# Changes to a nanobody against a DUF937 domain-containing protein

Target, a DUF937 domain-containing protein from Methylophilaceae: MGLFSSIAGSVAAKMGGEQGRMFQVALEIIERNGGAPGVLQKFRDAGMAEEVDSWLANGENLPLAPDQIEVALGTQVLTDIAQKFHMSLDEVAKTLANYLPKVVDKLSPDGKVPQTQSDLMAQALSAWRRM

Starting nanobody, numbered sequentially along its chain: QVQLQESGGGLVQAGGSLRLSCTTSGFTSGILLISWFRQAPGEEREFVGAIVLRSGRTYYADSVKGRFTISRDNAKNTFYLQMNSLKTEDTAVYYCAAEAQRPGTDIVDDYWGQGTQVTVSS

All structures and binding effects described here came from computation, not measurement.

## p.Tyr59Leu

The p.Tyr59Leu variant was predicted to bind far more weakly than the starting nanobody, which remained the reference, meaning the best design so far. In the nanobody's CDR2 loop, Tyr59 had rested against target Asp67, Gln68 and Val71. With leucine, no reliable complex emerged, perhaps because a shorter, branched side chain could not cover the same surface.

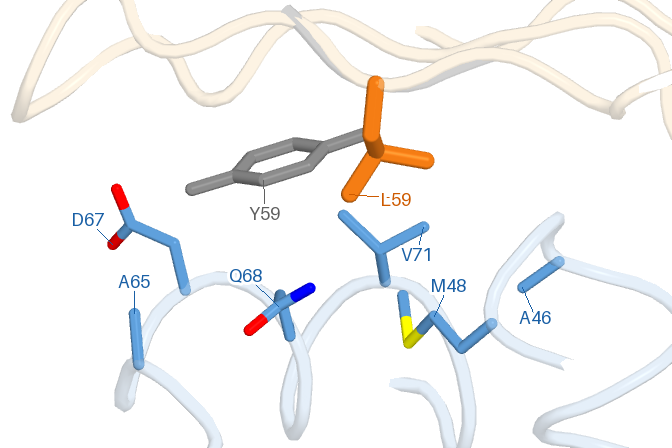
The p.Tyr59Leu change overlaid on the reference pose, with the old side chain gray, the new one orange and target residues, including Asp67, Gln68 and Val71, blue. Only one of the repeated predictions is pictured each time, with dashes for its possible hydrogen bonds; some don't hold up in repeat predictions, and the text doesn't count them.

## p.Glu99Asn + p.Val108Gln

Predicted binding fell sharply with p.Glu99Asn + p.Val108Gln, and neither CDR3 change was kept. Both original residues had touched target Thr75, with Glu99 hydrogen-bonding to its side chain and backbone. The variant could not be placed with confidence. Disruption around Thr75 was a plausible cause, though the effects of the two changes could not be separated.

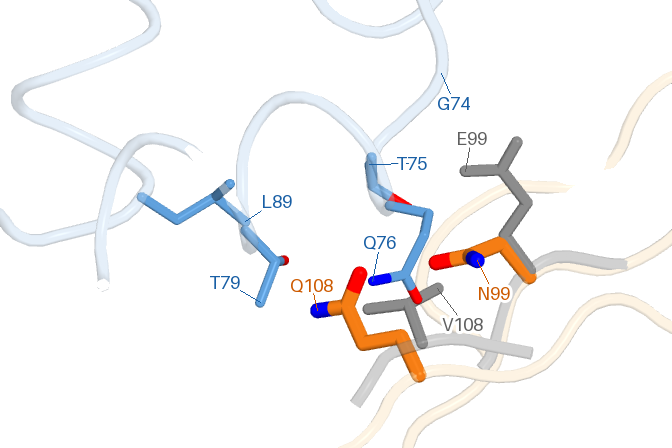
The p.Glu99Asn + p.Val108Gln changes overlaid on the reference pose near target Thr75, Gln76 and Thr79.

## p.Tyr59Asn

With p.Tyr59Asn, the nanobody was predicted to bind much more weakly, so Tyr59 stayed. No dependable pose was obtained. Asparagine can form hydrogen bonds, but like leucine it lacks the broad ring that had covered target Asp67, Gln68 and Val71.

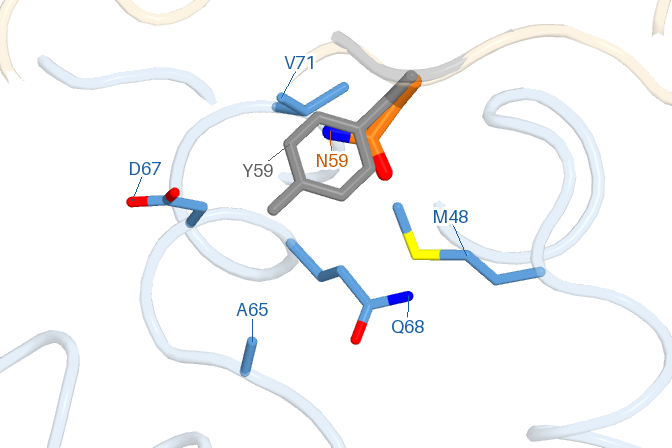
The p.Tyr59Asn change superimposed on the reference pose beside target Asp67, Gln68 and Val71.

## p.Asp106Thr + p.Ile107Asn

The CDR3 pair p.Asp106Thr + p.Ile107Asn left predicted binding essentially unchanged and was not adopted. Asp106 had grazed target Thr79, while Ile107 had lacked a steady partner. Now Thr106 hydrogen-bonded to target Gln83, and Asn107 brushed Thr79 and Gln83. Elsewhere, nanobody Leu33 met target Val71, and nanobody Arg54 formed salt bridges with target Asp67 and Glu70. The added contacts brought no evident benefit.

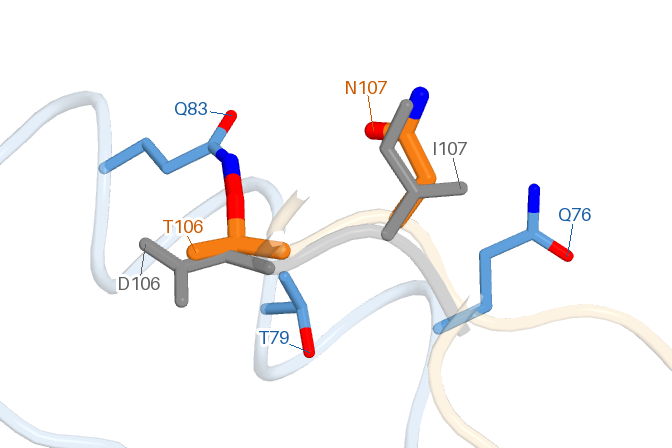
The p.Asp106Thr + p.Ile107Asn changes with target Gln76, Thr79 and Gln83.

## p.Asp106Tyr

The p.Asp106Tyr variant was predicted to bind more tightly and became the reference. Where aspartate had hardly reached target Thr79, Tyr106 lay against Thr79, Ala82 and Gln83, and its backbone hydrogen-bonded to Thr79. Nanobody Leu33 also gained contact with target Val71. The large ring probably helped by covering more of the target helix.

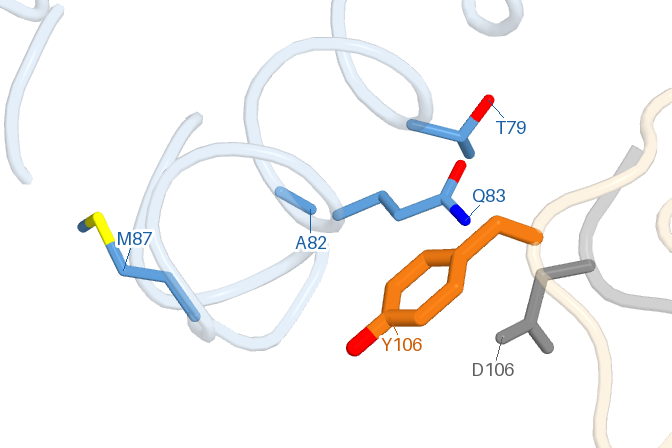
The p.Asp106Tyr change beside target Thr79, Ala82 and Gln83.

## p.Tyr59Phe

Weaker binding was predicted for p.Tyr59Phe, which was set aside. Phenylalanine preserved the packing against target Asp67, Gln68 and Val71, but lost the hydrogen bond that Tyr59 made to Asp67 in this reference, suggesting that the hydroxyl mattered too. Nanobody Arg57 gained contact with Asp67, while nanobody Leu33 and Glu99 lost their packing against target Val71 and Thr75, respectively.

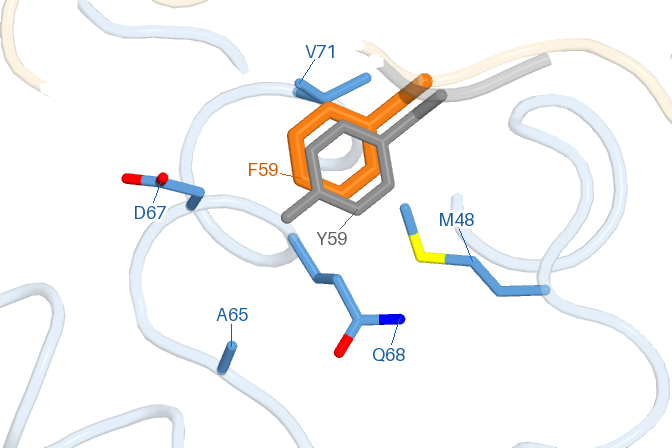
The p.Tyr59Phe change with target Asp67, Gln68 and Val71.

## p.Val52Tyr + p.Tyr106Ala

Together, p.Val52Tyr + p.Tyr106Ala greatly weakened predicted binding, and the reference stood. Val52 in CDR2 had touched target Asp67, and nanobody Tyr106 had covered target Thr79, Ala82 and Gln83. The new binding arrangement was uncertain. Crowding at position 52, loss of the ring at 106, or both could have been responsible.

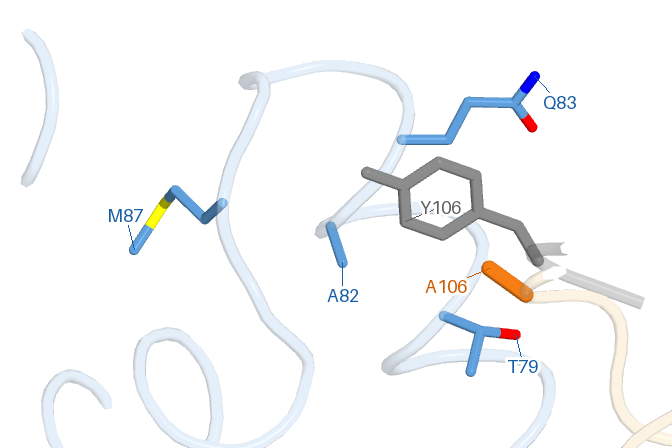
The p.Tyr106Ala change overlaid on the reference pose near target Thr79, Ala82 and Gln83.

## p.Asp110Gln

Carrying p.Asp110Gln, the nanobody was predicted to bind more tightly, so Gln110 joined Tyr106 in the reference. The contacts did not explain this: neither residue at this CDR3 position steadily touched the target, and nanobody Glu99 lost its packing against target Thr75. Removing a negative charge may have eased longer-range repulsion from the target's acidic site.

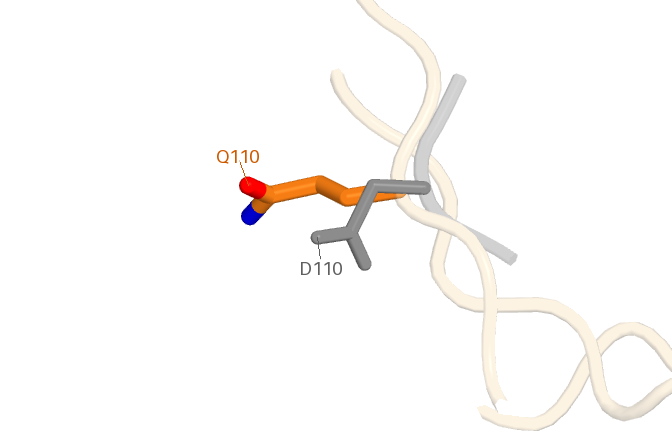
The p.Asp110Gln change, with no target residue near enough to be drawn.

## p.Ala50Trp

The p.Ala50Trp change caused a large drop in predicted binding and was discarded. Ala50 in CDR2 had sat directly against target Val71, and tryptophan yielded no trustworthy pose. Where a methyl group already reached the target, there was probably little room for a bulky indole ring.

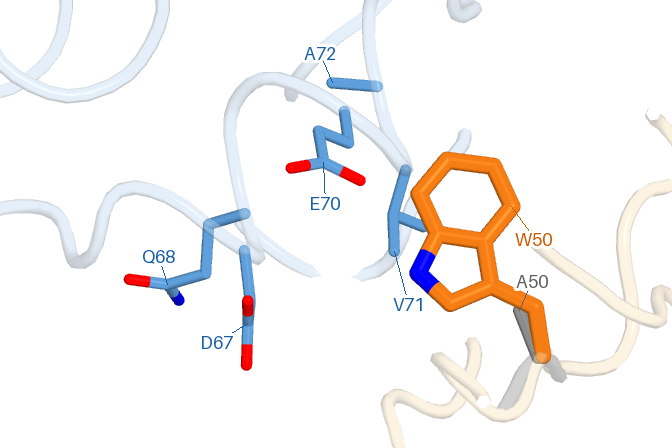
The p.Ala50Trp change laid onto the reference pose near target Asp67, Glu70 and Val71.

## p.Val52Ile

The p.Val52Ile variant was predicted to bind far more weakly, and valine was retained. Ile52 still touched target Asp67 and now reached Val71. However, nanobody Tyr59 lost its hydrogen bond to Asp67, and nanobody Tyr106 lost its packing against target Thr79. Even one extra carbon may have pushed the surfaces out of alignment.

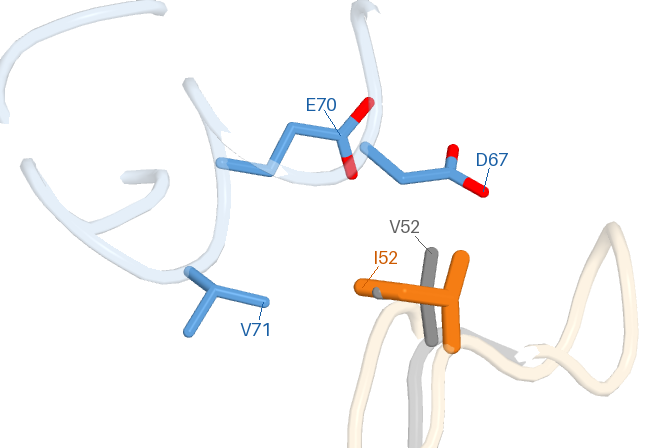
The p.Val52Ile change beside target Asp67, Glu70 and Val71.

## p.Ser55Glu

Much weaker binding was predicted with p.Ser55Glu, so it was not carried forward. Ser55 in CDR2 had hydrogen-bonded to target Asp67. Glutamate instead put a negative charge next to that aspartate, probably turning an attraction into a repulsion.

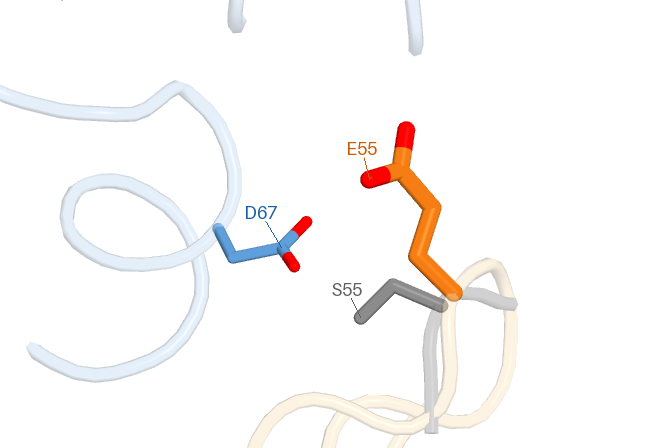
The p.Ser55Glu change next to target Asp67.

## p.Leu33Asp

With p.Leu33Asp, predicted binding weakened greatly, leaving the reference as it was. Leu33 in CDR1 had only skimmed target Glu70 and Val71, and the variant had no well-defined pose. Losing such light contact seemed too small an explanation. Placing a carboxylate near acidic Glu70 and nonpolar Val71 may have cost more.

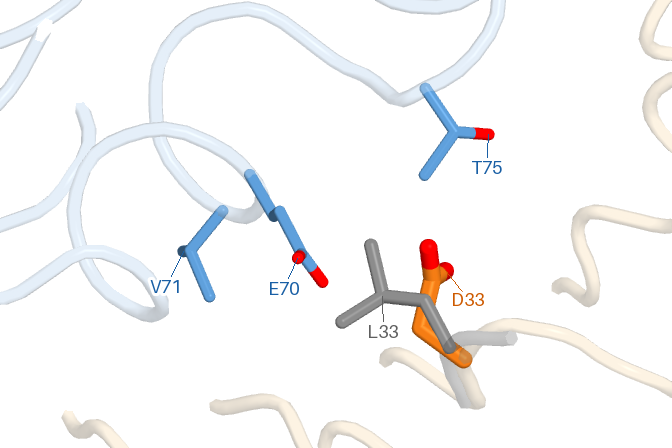
The p.Leu33Asp change with target Glu70, Val71 and Thr75.

## p.Val108Trp

The p.Val108Trp variant was predicted to bind about as tightly as the reference and did not replace it. Val108 had touched target Gln76 and Thr79, whereas tryptophan lay against Thr75 and Leu89, which nanobody Leu32 gave up. Nanobody Leu32 and Leu33 met target Glu70, and nanobody Glu99 regained its packing against Thr75, but the hydrogen bond from Tyr59 to target Asp67 disappeared. Gains and losses apparently cancelled.

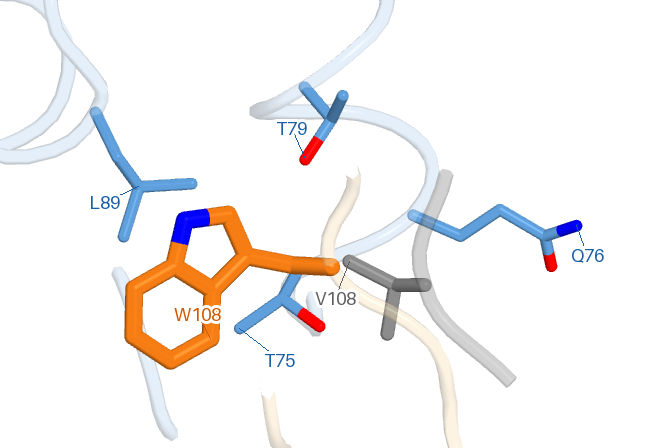
The p.Val108Trp change among target Thr75, Gln76, Thr79 and Leu89.

## p.Gln101Tyr + p.Val108Ser

Tighter binding was predicted for p.Gln101Tyr + p.Val108Ser, and both CDR3 changes entered the reference. Gln101 had grazed target Thr79, and Tyr101 only brushed Thr79 and Leu89. In place of valine's contacts with target Gln76 and Thr79, Ser108 nestled against Thr75 and Thr79, hydrogen-bonding to the former and, through its own backbone, to the latter. Meanwhile, nanobody Tyr106 lost its hydrogen bond to target Thr79 and its packing against Thr79 and Ala82. A small polar residue plausibly suited the threonines, but neither change was tested alone.

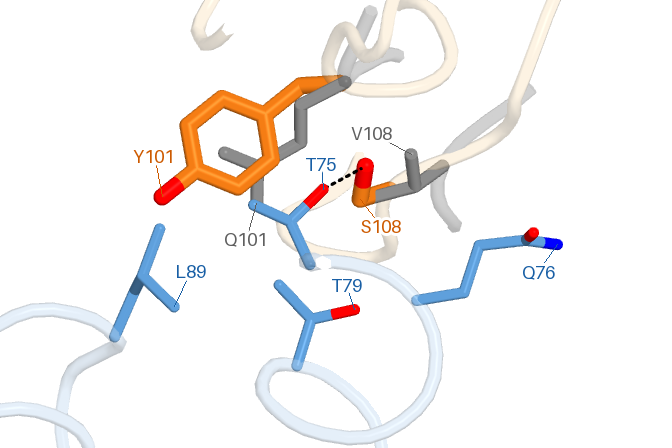
The p.Gln101Tyr + p.Val108Ser changes with target Thr75, Gln76, Thr79 and Leu89.

## p.Glu99Thr

After p.Glu99Thr, the nanobody was predicted to bind far more weakly, so Glu99 stayed. Glutamate had hydrogen-bonded to the backbone and side chain of target Thr75, and threonine gave no reliable complex. Thr75 lay at the start of a helix, where exposed backbone NH groups tend to favor a carboxylate. Threonine probably lacked the necessary reach and charge.

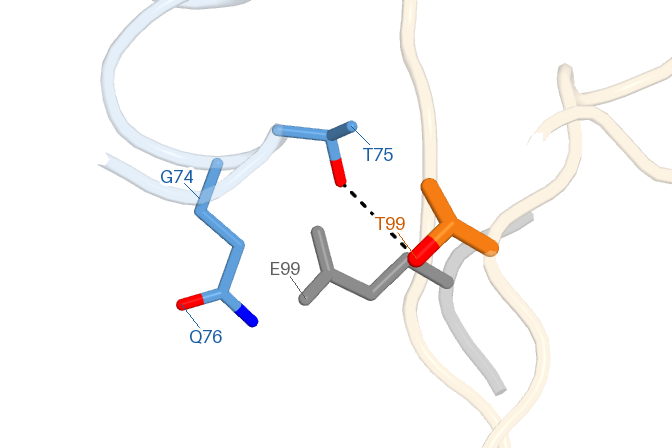
The p.Glu99Thr change near target Gly74, Thr75 and Gln76.

## p.Val52Lys

Predicted binding dropped steeply with p.Val52Lys, which was rejected. Val52 had rested against target Asp67, so lysine might have offered a salt bridge, yet no convincing pose emerged. As with isoleucine, the result suggested that space here was limited.

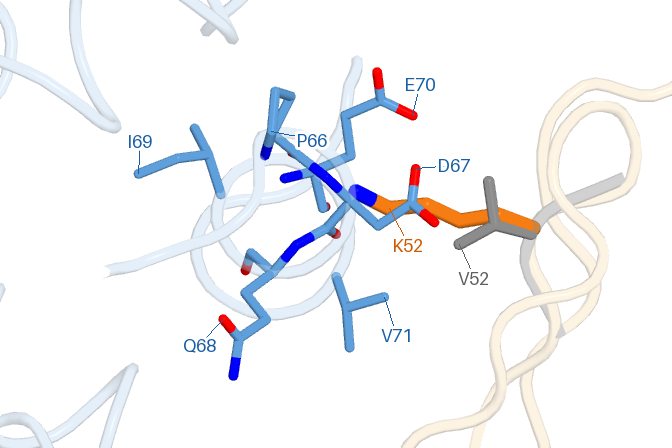
The p.Val52Lys change overlaid on the reference pose beside target Asp67, Glu70 and Val71.

## p.Ala50Thr + p.Glu99Arg

The p.Ala50Thr + p.Glu99Arg variant was predicted to bind much more weakly, and neither change was retained. Its position on the target was unresolved. Threonine added bulk where Ala50 had met target Val71, while arginine reversed the charge that had faced target Thr75. Either could have caused the loss.

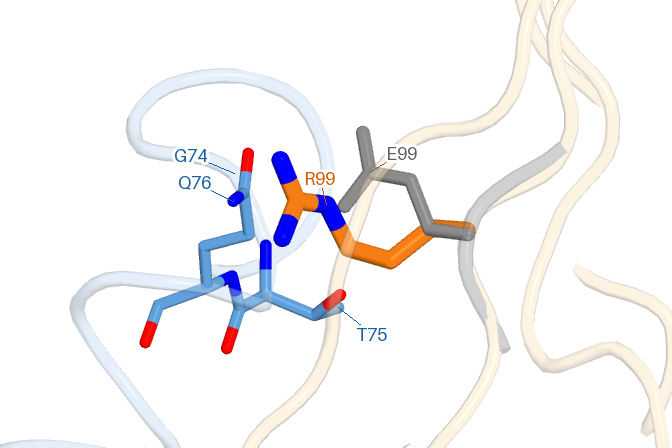
The p.Glu99Arg change superimposed on the reference pose near target Gly74, Thr75 and Gln76.

## p.Ile107Gln + p.Gln110His

Combining p.Ile107Gln + p.Gln110His weakened predicted binding, and the reference was kept. Ile107, which by now lay against target Gln83, gave way to a glutamine that hydrogen-bonded to it. Nanobody position 110 only grazed target Gln76 before and after, and nanobody Glu99 regained packing against target Thr75. The hydrogen bond may not have repaid the lost packing, though His110 could also have contributed.

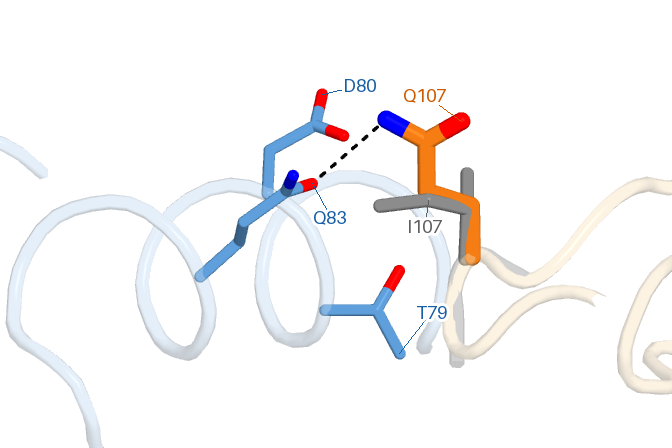
The p.Ile107Gln change with target Thr79, Asp80 and Gln83.

## p.Gln101Tyr + p.Asp106Tyr + p.Val108Ser + p.Asp110Gln

The best design overall carried p.Gln101Tyr + p.Asp106Tyr + p.Val108Ser + p.Asp110Gln. It was predicted to bind far more tightly than the starting nanobody, with a confidently modelled interface.

Final sequence: QVQLQESGGGLVQAGGSLRLSCTTSGFTSGILLISWFRQAPGEEREFVGAIVLRSGRTYYADSVKGRFTISRDNAKNTFYLQMNSLKTEDTAVYYCAAEAYRPGTYISDQYWGQGTQVTVSS

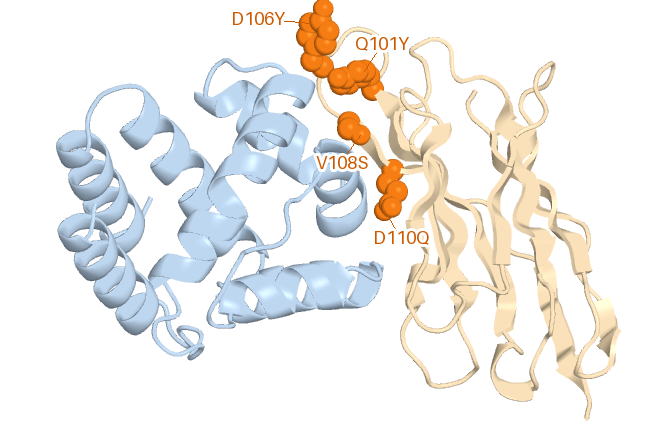
The whole final complex, with the target pale blue, the nanobody pale orange and side chains differing from the start as orange spheres.

## What the predictions favored

Around target Asp67, Gln68 and Val71, the predictions favored a close fit with CDR2: compact side chains at Ala50 and Val52, a neutral hydrogen-bond donor at Ser55, and both the ring and hydroxyl of Tyr59. Nanobody Leu33 and Phe47 added nonpolar contact with Val71. In the final model, nanobody Lys65 also hydrogen-bonded to the backbone of target Gly47, and nanobody Arg54 paired with target Asp90, although Phe47, Arg54 and Lys65 were never varied.

Along the target helix from Thr75 to Gln83, they favored glutamate at nanobody position 99 to engage Thr75. The best design also had a small hydroxyl-bearing residue at 108, tyrosine at 101 and a nonpolar residue at 107, though those preferences rested on paired changes. Tyr106 and neutral Gln110 each improved predicted binding over aspartate, even though neither was a main contact in the final complex.

The predictions argued against enlarging nanobody residues 50 or 52, replacing Tyr59 or Glu99, and placing acidic side chains at 33 or 55, near the target's own carboxylates.